# Design review: a nanobody against a Phaeobacter helix-turn-helix domain protein

Target, a helix-turn-helix domain protein from Phaeobacter (possibly one domain of it): MTATYDTIAMRERLQALLEEHGVSMRVASIKGESTPGYLHSVIKGGAEPTVQKLAQICSANGFSLAYVLFGFEVSPETERLMALMEKEPQARDGILSLLDKK

Starting nanobody, numbered sequentially along the chain: QVKLEESGGGLVQAGRSLRLSCAASEHTFDIVAMGWFRQAPGKERESVAVINLLSGSASYADSVKGRFTISRDNAKKTLYLQMNSLKPEDTAVYYCAARKNGEPGLGSWGQGTQVTVSS

Backbone model:
Amino acid sequence: MTATYDTIAMRERLQALLEEHGVSMRVASIKGESTPGYLHSVIKGGAEPTVQKLAQICSANGFSLAYVLFGFEVSPETERLMALMEKEPQARDGILSLLDKK
Amino acid sequence: QVKLEESGGGLVQAGRSLRLSCAASEHTFDIVAMGWFRQAPGKERESVAVINLLSGSASYADSVKGRFTISRDNAKKTLYLQMNSLKPEDTAVYYCAARKNGEPGLGSWGQGTQVTVSS
């Protein structure tokens, strides 16, 4: 997985999530305790959001911040496994061997 | 290509319940969101319920909150929509849709199942 930030793609993913959830930019902004026009300014107006504000809006609306920023997300369990494997290379190699076998 | 097949639609009296099912035809480990959408004749398709499969978080249209429940059976790779207290305005073709990890939006859609609620 390559995590790269692309502002245009980020705005497209925000738009897709709004459509997916059936929520307007105004309603989603208010749920995130922002001004009613906040997401419109970001998606249509070209404003640069802070990570803190995006996280706030995503949390309030049930959007994955990782998906919005980078287009890819993993479960909390997978994140924990990745962190453990960083500490234990032999366990990581063993797990990879098991998963690569059919 | 994930293929989605809806079932469980039909004709039902107002006040009654239906459960819609959506089966994925192949391995779905890279699907991260699924949802139900509906389209009544002459209207635009609207979101009914969406679930993030990694977090378990679900969201609902205001018109169905408290009456509809989205859920998934992890073992069977099946998405459900439990529709209680049905009203004539719930009459529509219901679609299942899915977003894979890395996709810019919902990239897989079912063919739809008709739900008709009579008064």

All structures and effects on binding here came from computational prediction, so they are plausible estimates rather than measurements.

## Candidate 1

The nanobody's leucine 54 and glycine 102 were both swapped to phenylalanine. Leu54 had rested on target Glu73, Val74 and Ser75, while Gly102 shared a backbone hydrogen bond with target Gly71.

The pair was predicted to boost binding and became the baseline. Both positions kept their contacts, and Phe102 also reached target Met1 and Phe72. The added aromatic packing probably outweighed two losses: binder Arg99's salt bridge to target Glu73 and binder Pro104's backbone bond to target Tyr67.

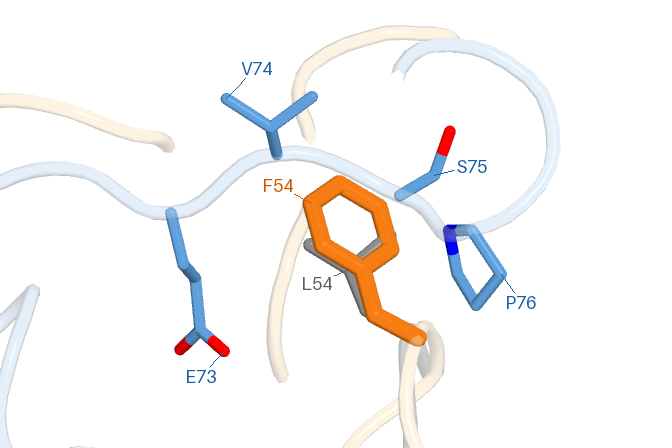
Leucine 54 (gray) to phenylalanine (orange), beside target Glu73 through Pro76 (blue). Each close-up shows one of several predicted models, with close polar atoms joined by dashes; the text goes by what most predictions agree on, which may be fewer bonds.

## Candidate 2

Asparagine 52 went to tyrosine and phenylalanine 102 to serine. Asn52 had hydrogen-bonded to target Glu73, and Phe102's ring had met target Met1 and Phe72.

Predicted affinity fell sharply, and the nanobody could not be placed reliably. Losing a polar contact and nonpolar packing together may have been responsible.

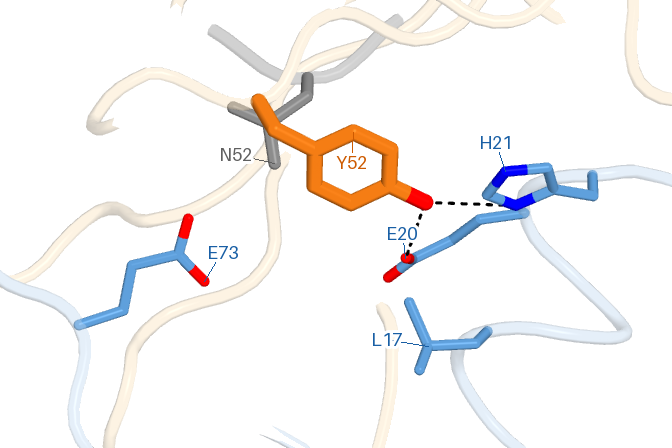
Asparagine 52 to tyrosine, with target Leu17, Glu20, His21 and Glu73.

## Candidate 3

The swaps were phenylalanine 54 to glutamate, phenylalanine 102 to leucine and leucine 106 to phenylalanine. The old side chains had touched target Glu73 through Ser75, Met1 and Phe72, and Glu20, respectively.

The set was predicted to be very damaging. The nanobody bound differently in the model, with Glu54 disengaged, Leu102 on target Met82 and Phe106 on target His21 and Gly62. Repulsion between Glu54 and target Glu73 may have contributed.

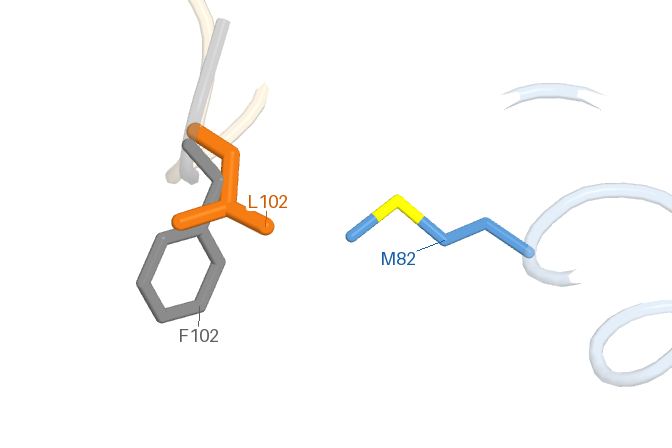
Phenylalanine 102 to leucine near target Met82, with the old binder laid onto the new pose.

## Candidate 4

Asparagine 101 changed to alanine and glycine 105 to serine. Asn101 had lain against target Phe72 and bonded to Glu73's backbone; Gly105 had grazed target Ala16 and Tyr67.

Binding was predicted to diminish greatly, and no dependable complex emerged. Alanine cannot make a side-chain hydrogen bond, and serine may have restricted the loop.

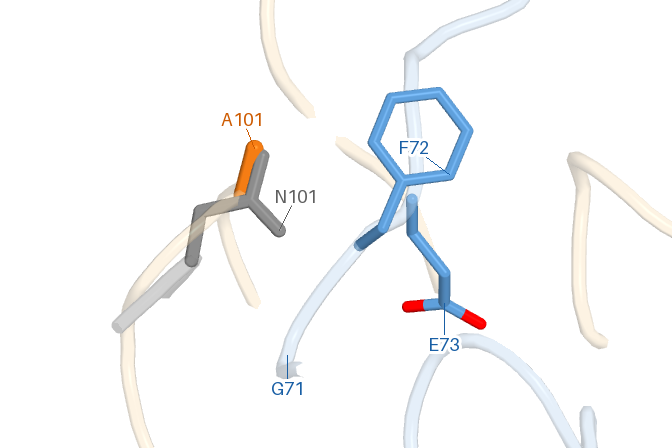
Asparagine 101 to alanine, with target Gly71, Phe72 and Glu73.

## Candidate 5

This candidate combined phenylalanine 54 to histidine, phenylalanine 102 to glutamine and glycine 105 to tryptophan. The rings had covered target Met1 and Phe72 through Ser75, and Gly105 had sat near target Ala16 and Tyr67.

Predicted affinity dropped steeply, leaving the placement uncertain. More polar side chains probably packed less well, and tryptophan may not have fitted.

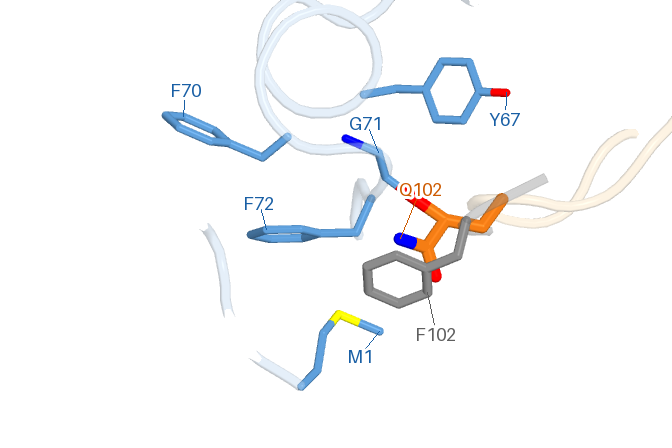
Phenylalanine 102 to glutamine, with target Met1, Gly71 and Phe72.

## Candidate 6

Phenylalanine 54 went to methionine and asparagine 101 to glycine. Between them, the old residues had held the target loop from Phe72 to Ser75.

The swaps were predicted to be severely damaging, with no convincing binding arrangement. Removing Asn101's hydrogen bond while loosening the binder's loop was a plausible cause.

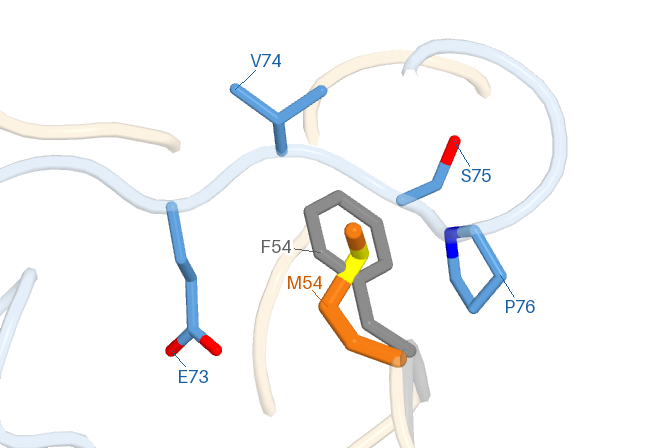
Phenylalanine 54 to methionine, overlaid on the earlier pose beside target Glu73 through Pro76.

## Candidate 7

Arginine 99 was swapped to glycine and phenylalanine 102 to glutamate. Arg99 had formed a salt bridge with target Glu20 and leaned on Tyr67; Phe102 had contacted target Met1, Gly71 and Phe72.

Predicted affinity fell far below the baseline, and the contacts could not be trusted. Both swaps made the binder more negative, which probably suited this glutamate-bearing surface poorly.

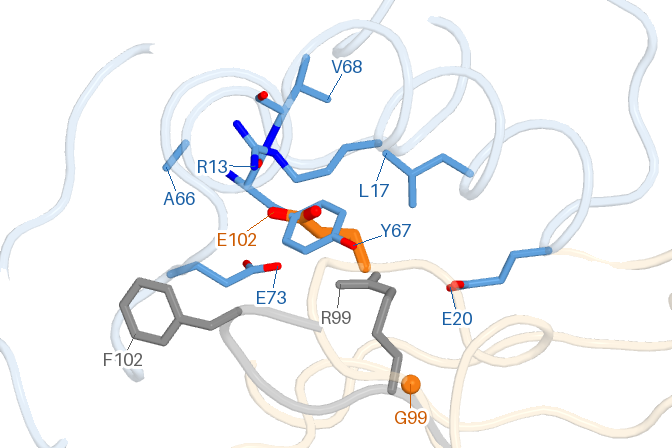
Arginine 99 to glycine and phenylalanine 102 to glutamate, overlaid on the earlier pose with target Glu20, Tyr67 and Glu73.

## Candidate 8

Valine 50, which had touched target Glu20, changed to asparagine. Asparagine 101, which had engaged target Phe72 and Glu73, changed to lysine.

Together they were predicted to diminish binding markedly. No clear docking position remained, perhaps because valine's nonpolar contact was gone and lysine could not reproduce asparagine's short hydrogen-bonding reach.

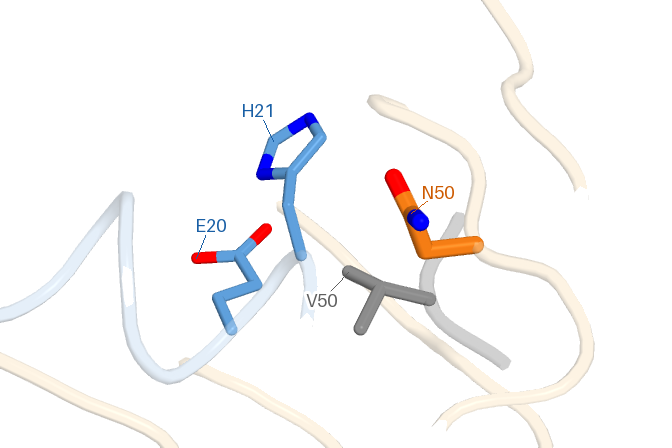
Valine 50 to asparagine, with target Glu20 and His21.

## Candidate 9

The swaps were asparagine 52 to glycine, phenylalanine 54 to valine and phenylalanine 102 to leucine. All three had contacted the target's Gly71 to Ser75 loop.

Predicted affinity fell. Gly52 made no lasting contact, Val54 reached only target Glu73, and Leu102 kept target Gly71 and Phe72 but lost Met1. New contacts from binder Phe29 to target Ser75 and binder Val50 to target His21 apparently did not compensate for the smaller side chains.

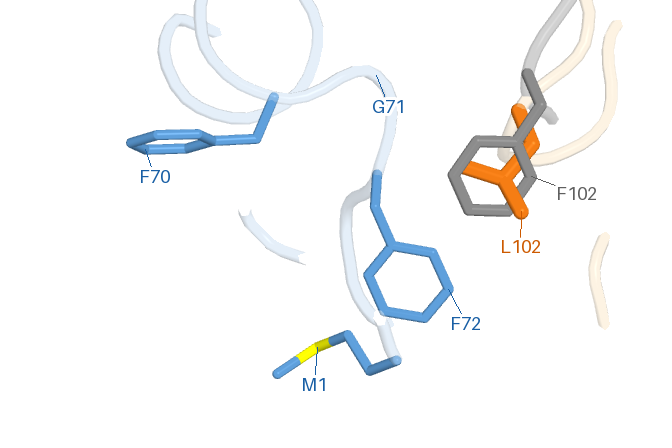
Phenylalanine 102 to leucine, with target Met1 and Phe70 through Phe72.

## Candidate 10

Asparagine 52 went to tyrosine and serine 59 to threonine. They had hydrogen-bonded to target Glu73 and His21, respectively.

The pair was predicted to be strongly damaging. Tyr52 turned to target Leu17, Glu20 and His21, bonding to the last two, while Thr59 merely rested on His21. The new contacts seemingly could not replace the original hydrogen bonds.

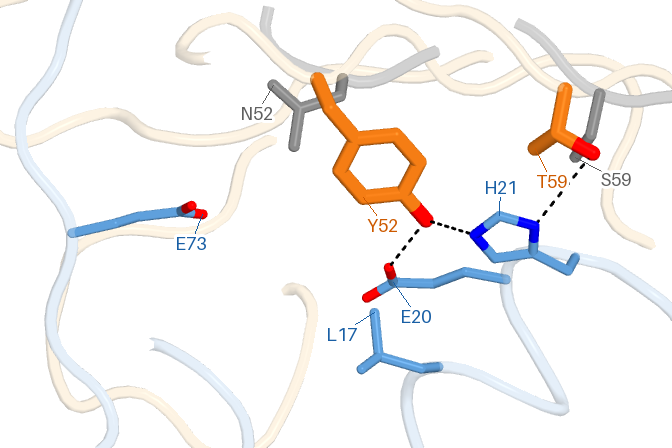
Asparagine 52 to tyrosine and serine 59 to threonine, with target Leu17, Glu20, His21 and Glu73.

## Candidate 11

Serine 57 changed to tyrosine and serine 59 to asparagine. Ser57 had lacked a consistent partner, whereas Ser59 had bonded to target His21.

This was predicted to be advantageous, and both swaps joined the baseline. Tyr57 lay against target His21, Asn61 and Gly62. Asn59 touched His21 and bonded to its backbone, and binder Val50 also reached that histidine. Fuller coverage of this helix end probably helped.

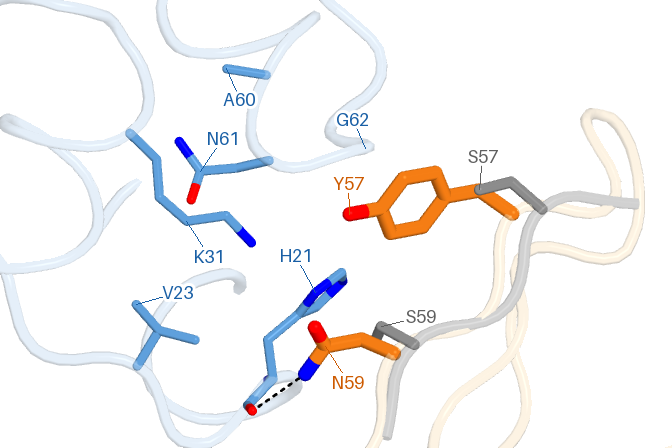
Serine 57 to tyrosine and serine 59 to asparagine, with target His21, Asn61 and Gly62.

## Candidate 12

This candidate carried asparagine 52 to alanine, asparagine 101 to tryptophan and glutamate 103 to methionine. Both asparagines had bonded to target Glu73, and Glu103's backbone to target Tyr67.

A large fall in predicted affinity followed. Met103 kept its backbone bond, and Trp101 and binder Phe29 gained contacts, but both asparagine bonds vanished. Binder Phe37 and Ser47 also left target Glu20, and binder Phe54 left Glu73. Tryptophan's bulk may have displaced the interface.

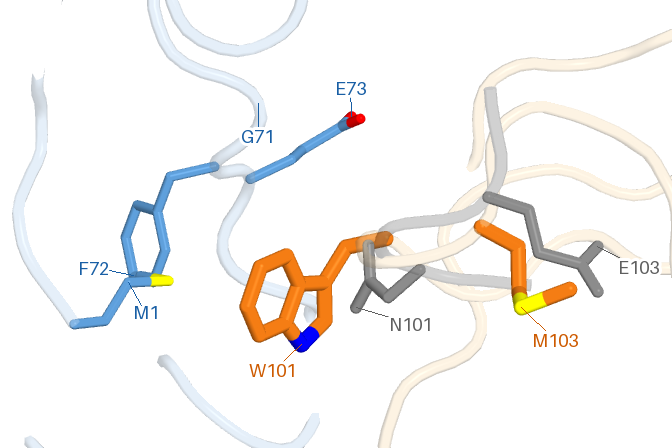
Asparagine 101 to tryptophan and glutamate 103 to methionine, with target Met1 and Gly71 through Glu73.

## Candidate 13

Three positions reverted: phenylalanine 54 to leucine, asparagine 59 to serine and phenylalanine 102 to glycine. The rings had covered target Met1 and Gly71 through Ser75, and Asn59 had held target His21.

The reversions were predicted to diminish binding. Leu54 kept the same partners and binder Arg99 regained target Glu73, but Ser59 and Gly102 offered only hydrogen bonds. Their lost packing was the likely cost.

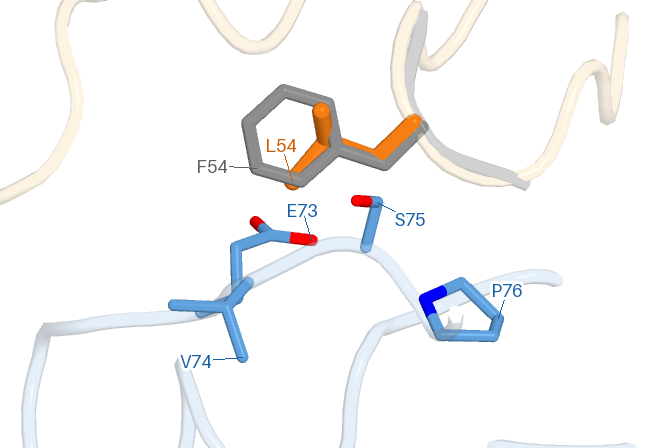
Phenylalanine 54 to leucine, with target Glu73 through Pro76.

## Candidate 14

Phenylalanine 29 went to serine, lysine 100 to glycine and proline 104 to valine. The first two had no regular target contact, and Pro104 had brushed target Glu12, Ala16 and Tyr67.

The swaps were predicted to be tolerated, with binding essentially unchanged, so the baseline stayed. Val104 met target Glu12 and Arg13, binder Phe54 reached target Pro76, and binder Arg99 bridged to target Glu73, while binder Asn59 lost its packing on target His21. These contacts did not clearly explain the neutral result.

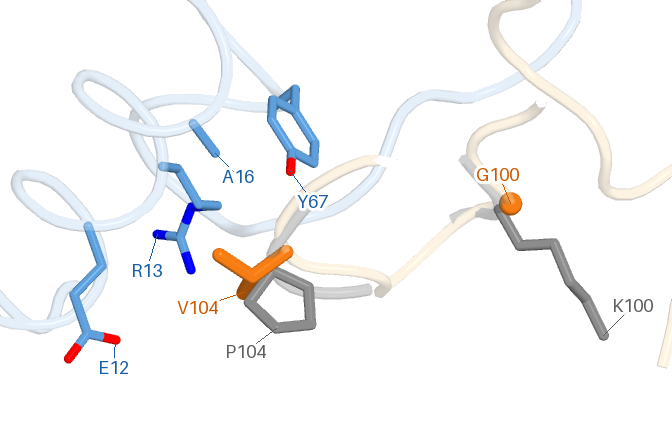
Proline 104 to valine and lysine 100 to glycine, with target Glu12, Arg13, Ala16 and Tyr67.

## Candidate 15

The swaps were phenylalanine 54 to serine, arginine 99 to tyrosine and glycine 105 to alanine. Phe54 had covered target Glu73 through Ser75, Arg99 had engaged target Glu20 and Tyr67, and Gly105 had skimmed target Ala16 and Tyr67.

Predicted affinity plunged, and no trustworthy arrangement was found. Losing the salt bridge and the ring at 54 probably contributed.

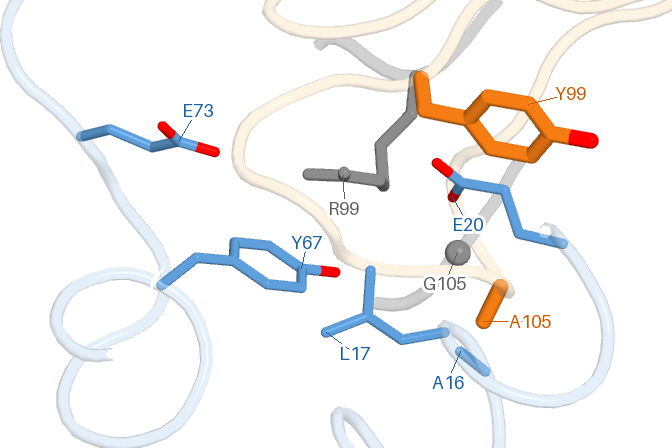
Arginine 99 to tyrosine and glycine 105 to alanine, overlaid on the earlier pose with target Ala16, Glu20 and Tyr67.

## Candidate 16

Phenylalanine 54, which had rested on target Glu73 through Ser75, changed to tyrosine. Asparagine 59, bonded to target His21's backbone, changed to phenylalanine.

The combination was predicted to be damaging. Tyr54 kept the same partners. Phe59 touched target His21 and Val23 without the hydrogen bond, and binder Tyr57 lost His21, suggesting that the two rings competed for space.

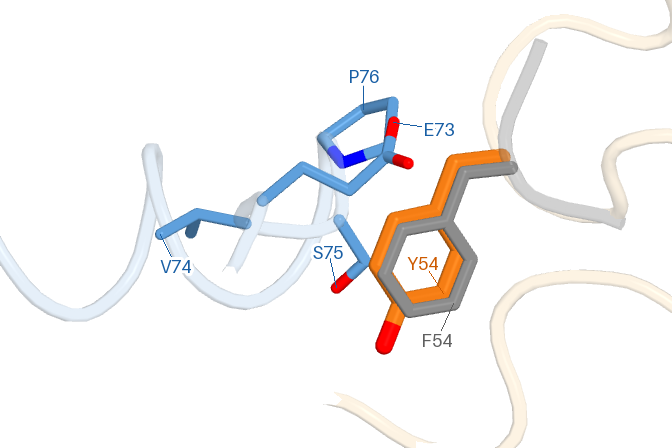
Phenylalanine 54 to tyrosine, with target Glu73 through Pro76.

## Candidate 17

Arginine 99 and asparagine 101 both went to tyrosine. Arg99 had contacted target Glu20 and Tyr67, and Asn101 target Phe72 and Glu73.

Binding was predicted to diminish drastically, with the nanobody's position unresolved. Bulky neutral rings presumably supplied neither arginine's charge nor asparagine's geometry.

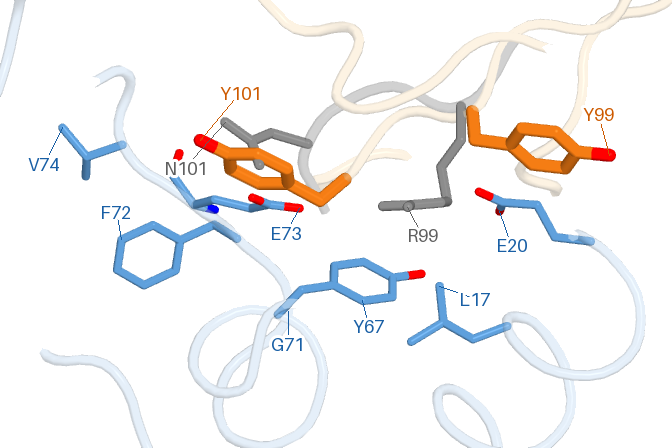
Arginine 99 and asparagine 101 to tyrosine, overlaid on the earlier pose with target Glu20, Tyr67, Phe72 and Glu73.

## Candidate 18

Phenylalanine 29 changed to serine, alanine 58 to threonine and proline 104 to valine. Neither Phe29 nor Ala58 had a stable partner, and Pro104 had lightly touched target Glu12, Ala16 and Tyr67.

Predicted affinity rose, and this became the baseline. Val104 settled on target Glu12 and Arg13, while Ser29 and Thr58 stayed unengaged. New bonds linked binder Tyr57 to target Asn61's backbone, binder Arg99 to target Glu73, and binder Gly105's backbone to target Tyr67. Candidate 14 shared two of these swaps without benefit, so Thr58 may have helped indirectly, or losing Lys100 may have masked a gain there.

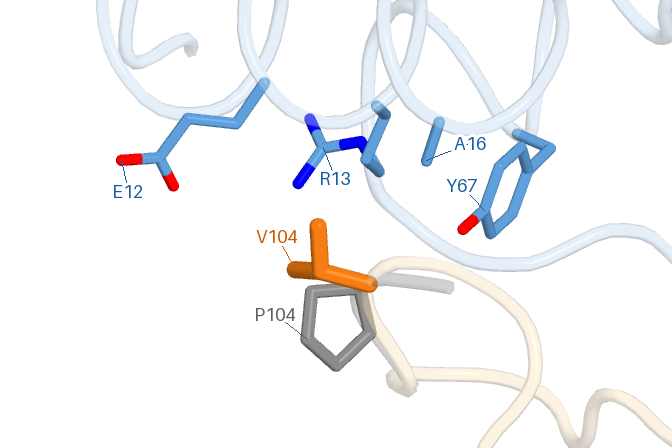
Proline 104 to valine, with target Glu12, Arg13, Ala16 and Tyr67.

## The resulting design

Candidate 18 was the best overall and was predicted to bind far better than the start. It carried Ser29, Phe54, Tyr57, Thr58, Asn59, Phe102 and Val104.

Final nanobody: QVKLEESGGGLVQAGRSLRLSCAASEHTSDIVAMGWFRQAPGKERESVAVINLFSGYTNYADSVKGRFTISRDNAKKTLYLQMNSLKPEDTAVYYCAARKNFEVGLGSWGQGTQVTVSS

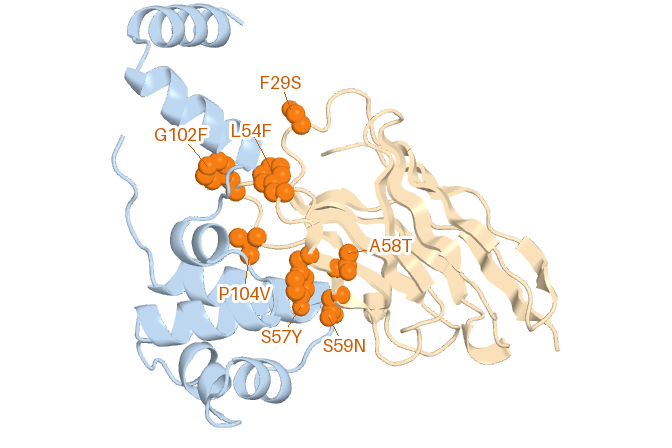
The final complex, with the target pale blue, the binder pale orange and side chains that differ from the start as orange spheres.

## What this target wants from a binder

The predictions favored a polar core on the binder: positively charged Arg99 for target Glu20 and Glu73, and short hydrogen-bonding amides at 52 and 101 for Glu73. Binder Phe37, Ser47, Val50 and Leu106 surrounded target Glu20, while backbone groups at binder 102, 103 and 105 held target Gly71 and Tyr67.

Around that core, they favored added packing. Phenylalanines at 54 and 102 lined the target's Gly71 to Ser75 loop, Tyr57 and hydrogen-bonding Asn59 covered target His21, and Val104, accompanied by Ser29 and Thr58, reached target Glu12 and Arg13.

They disfavored candidates that replaced binder Asn52, Arg99 or Asn101, enlarged Gly105, or put small, polar or acidic residues at 54 or 102. Because swaps always came in groups, each single-position preference remained an inference. Overall, extra bulk was predicted to help only where the central polar contacts survived.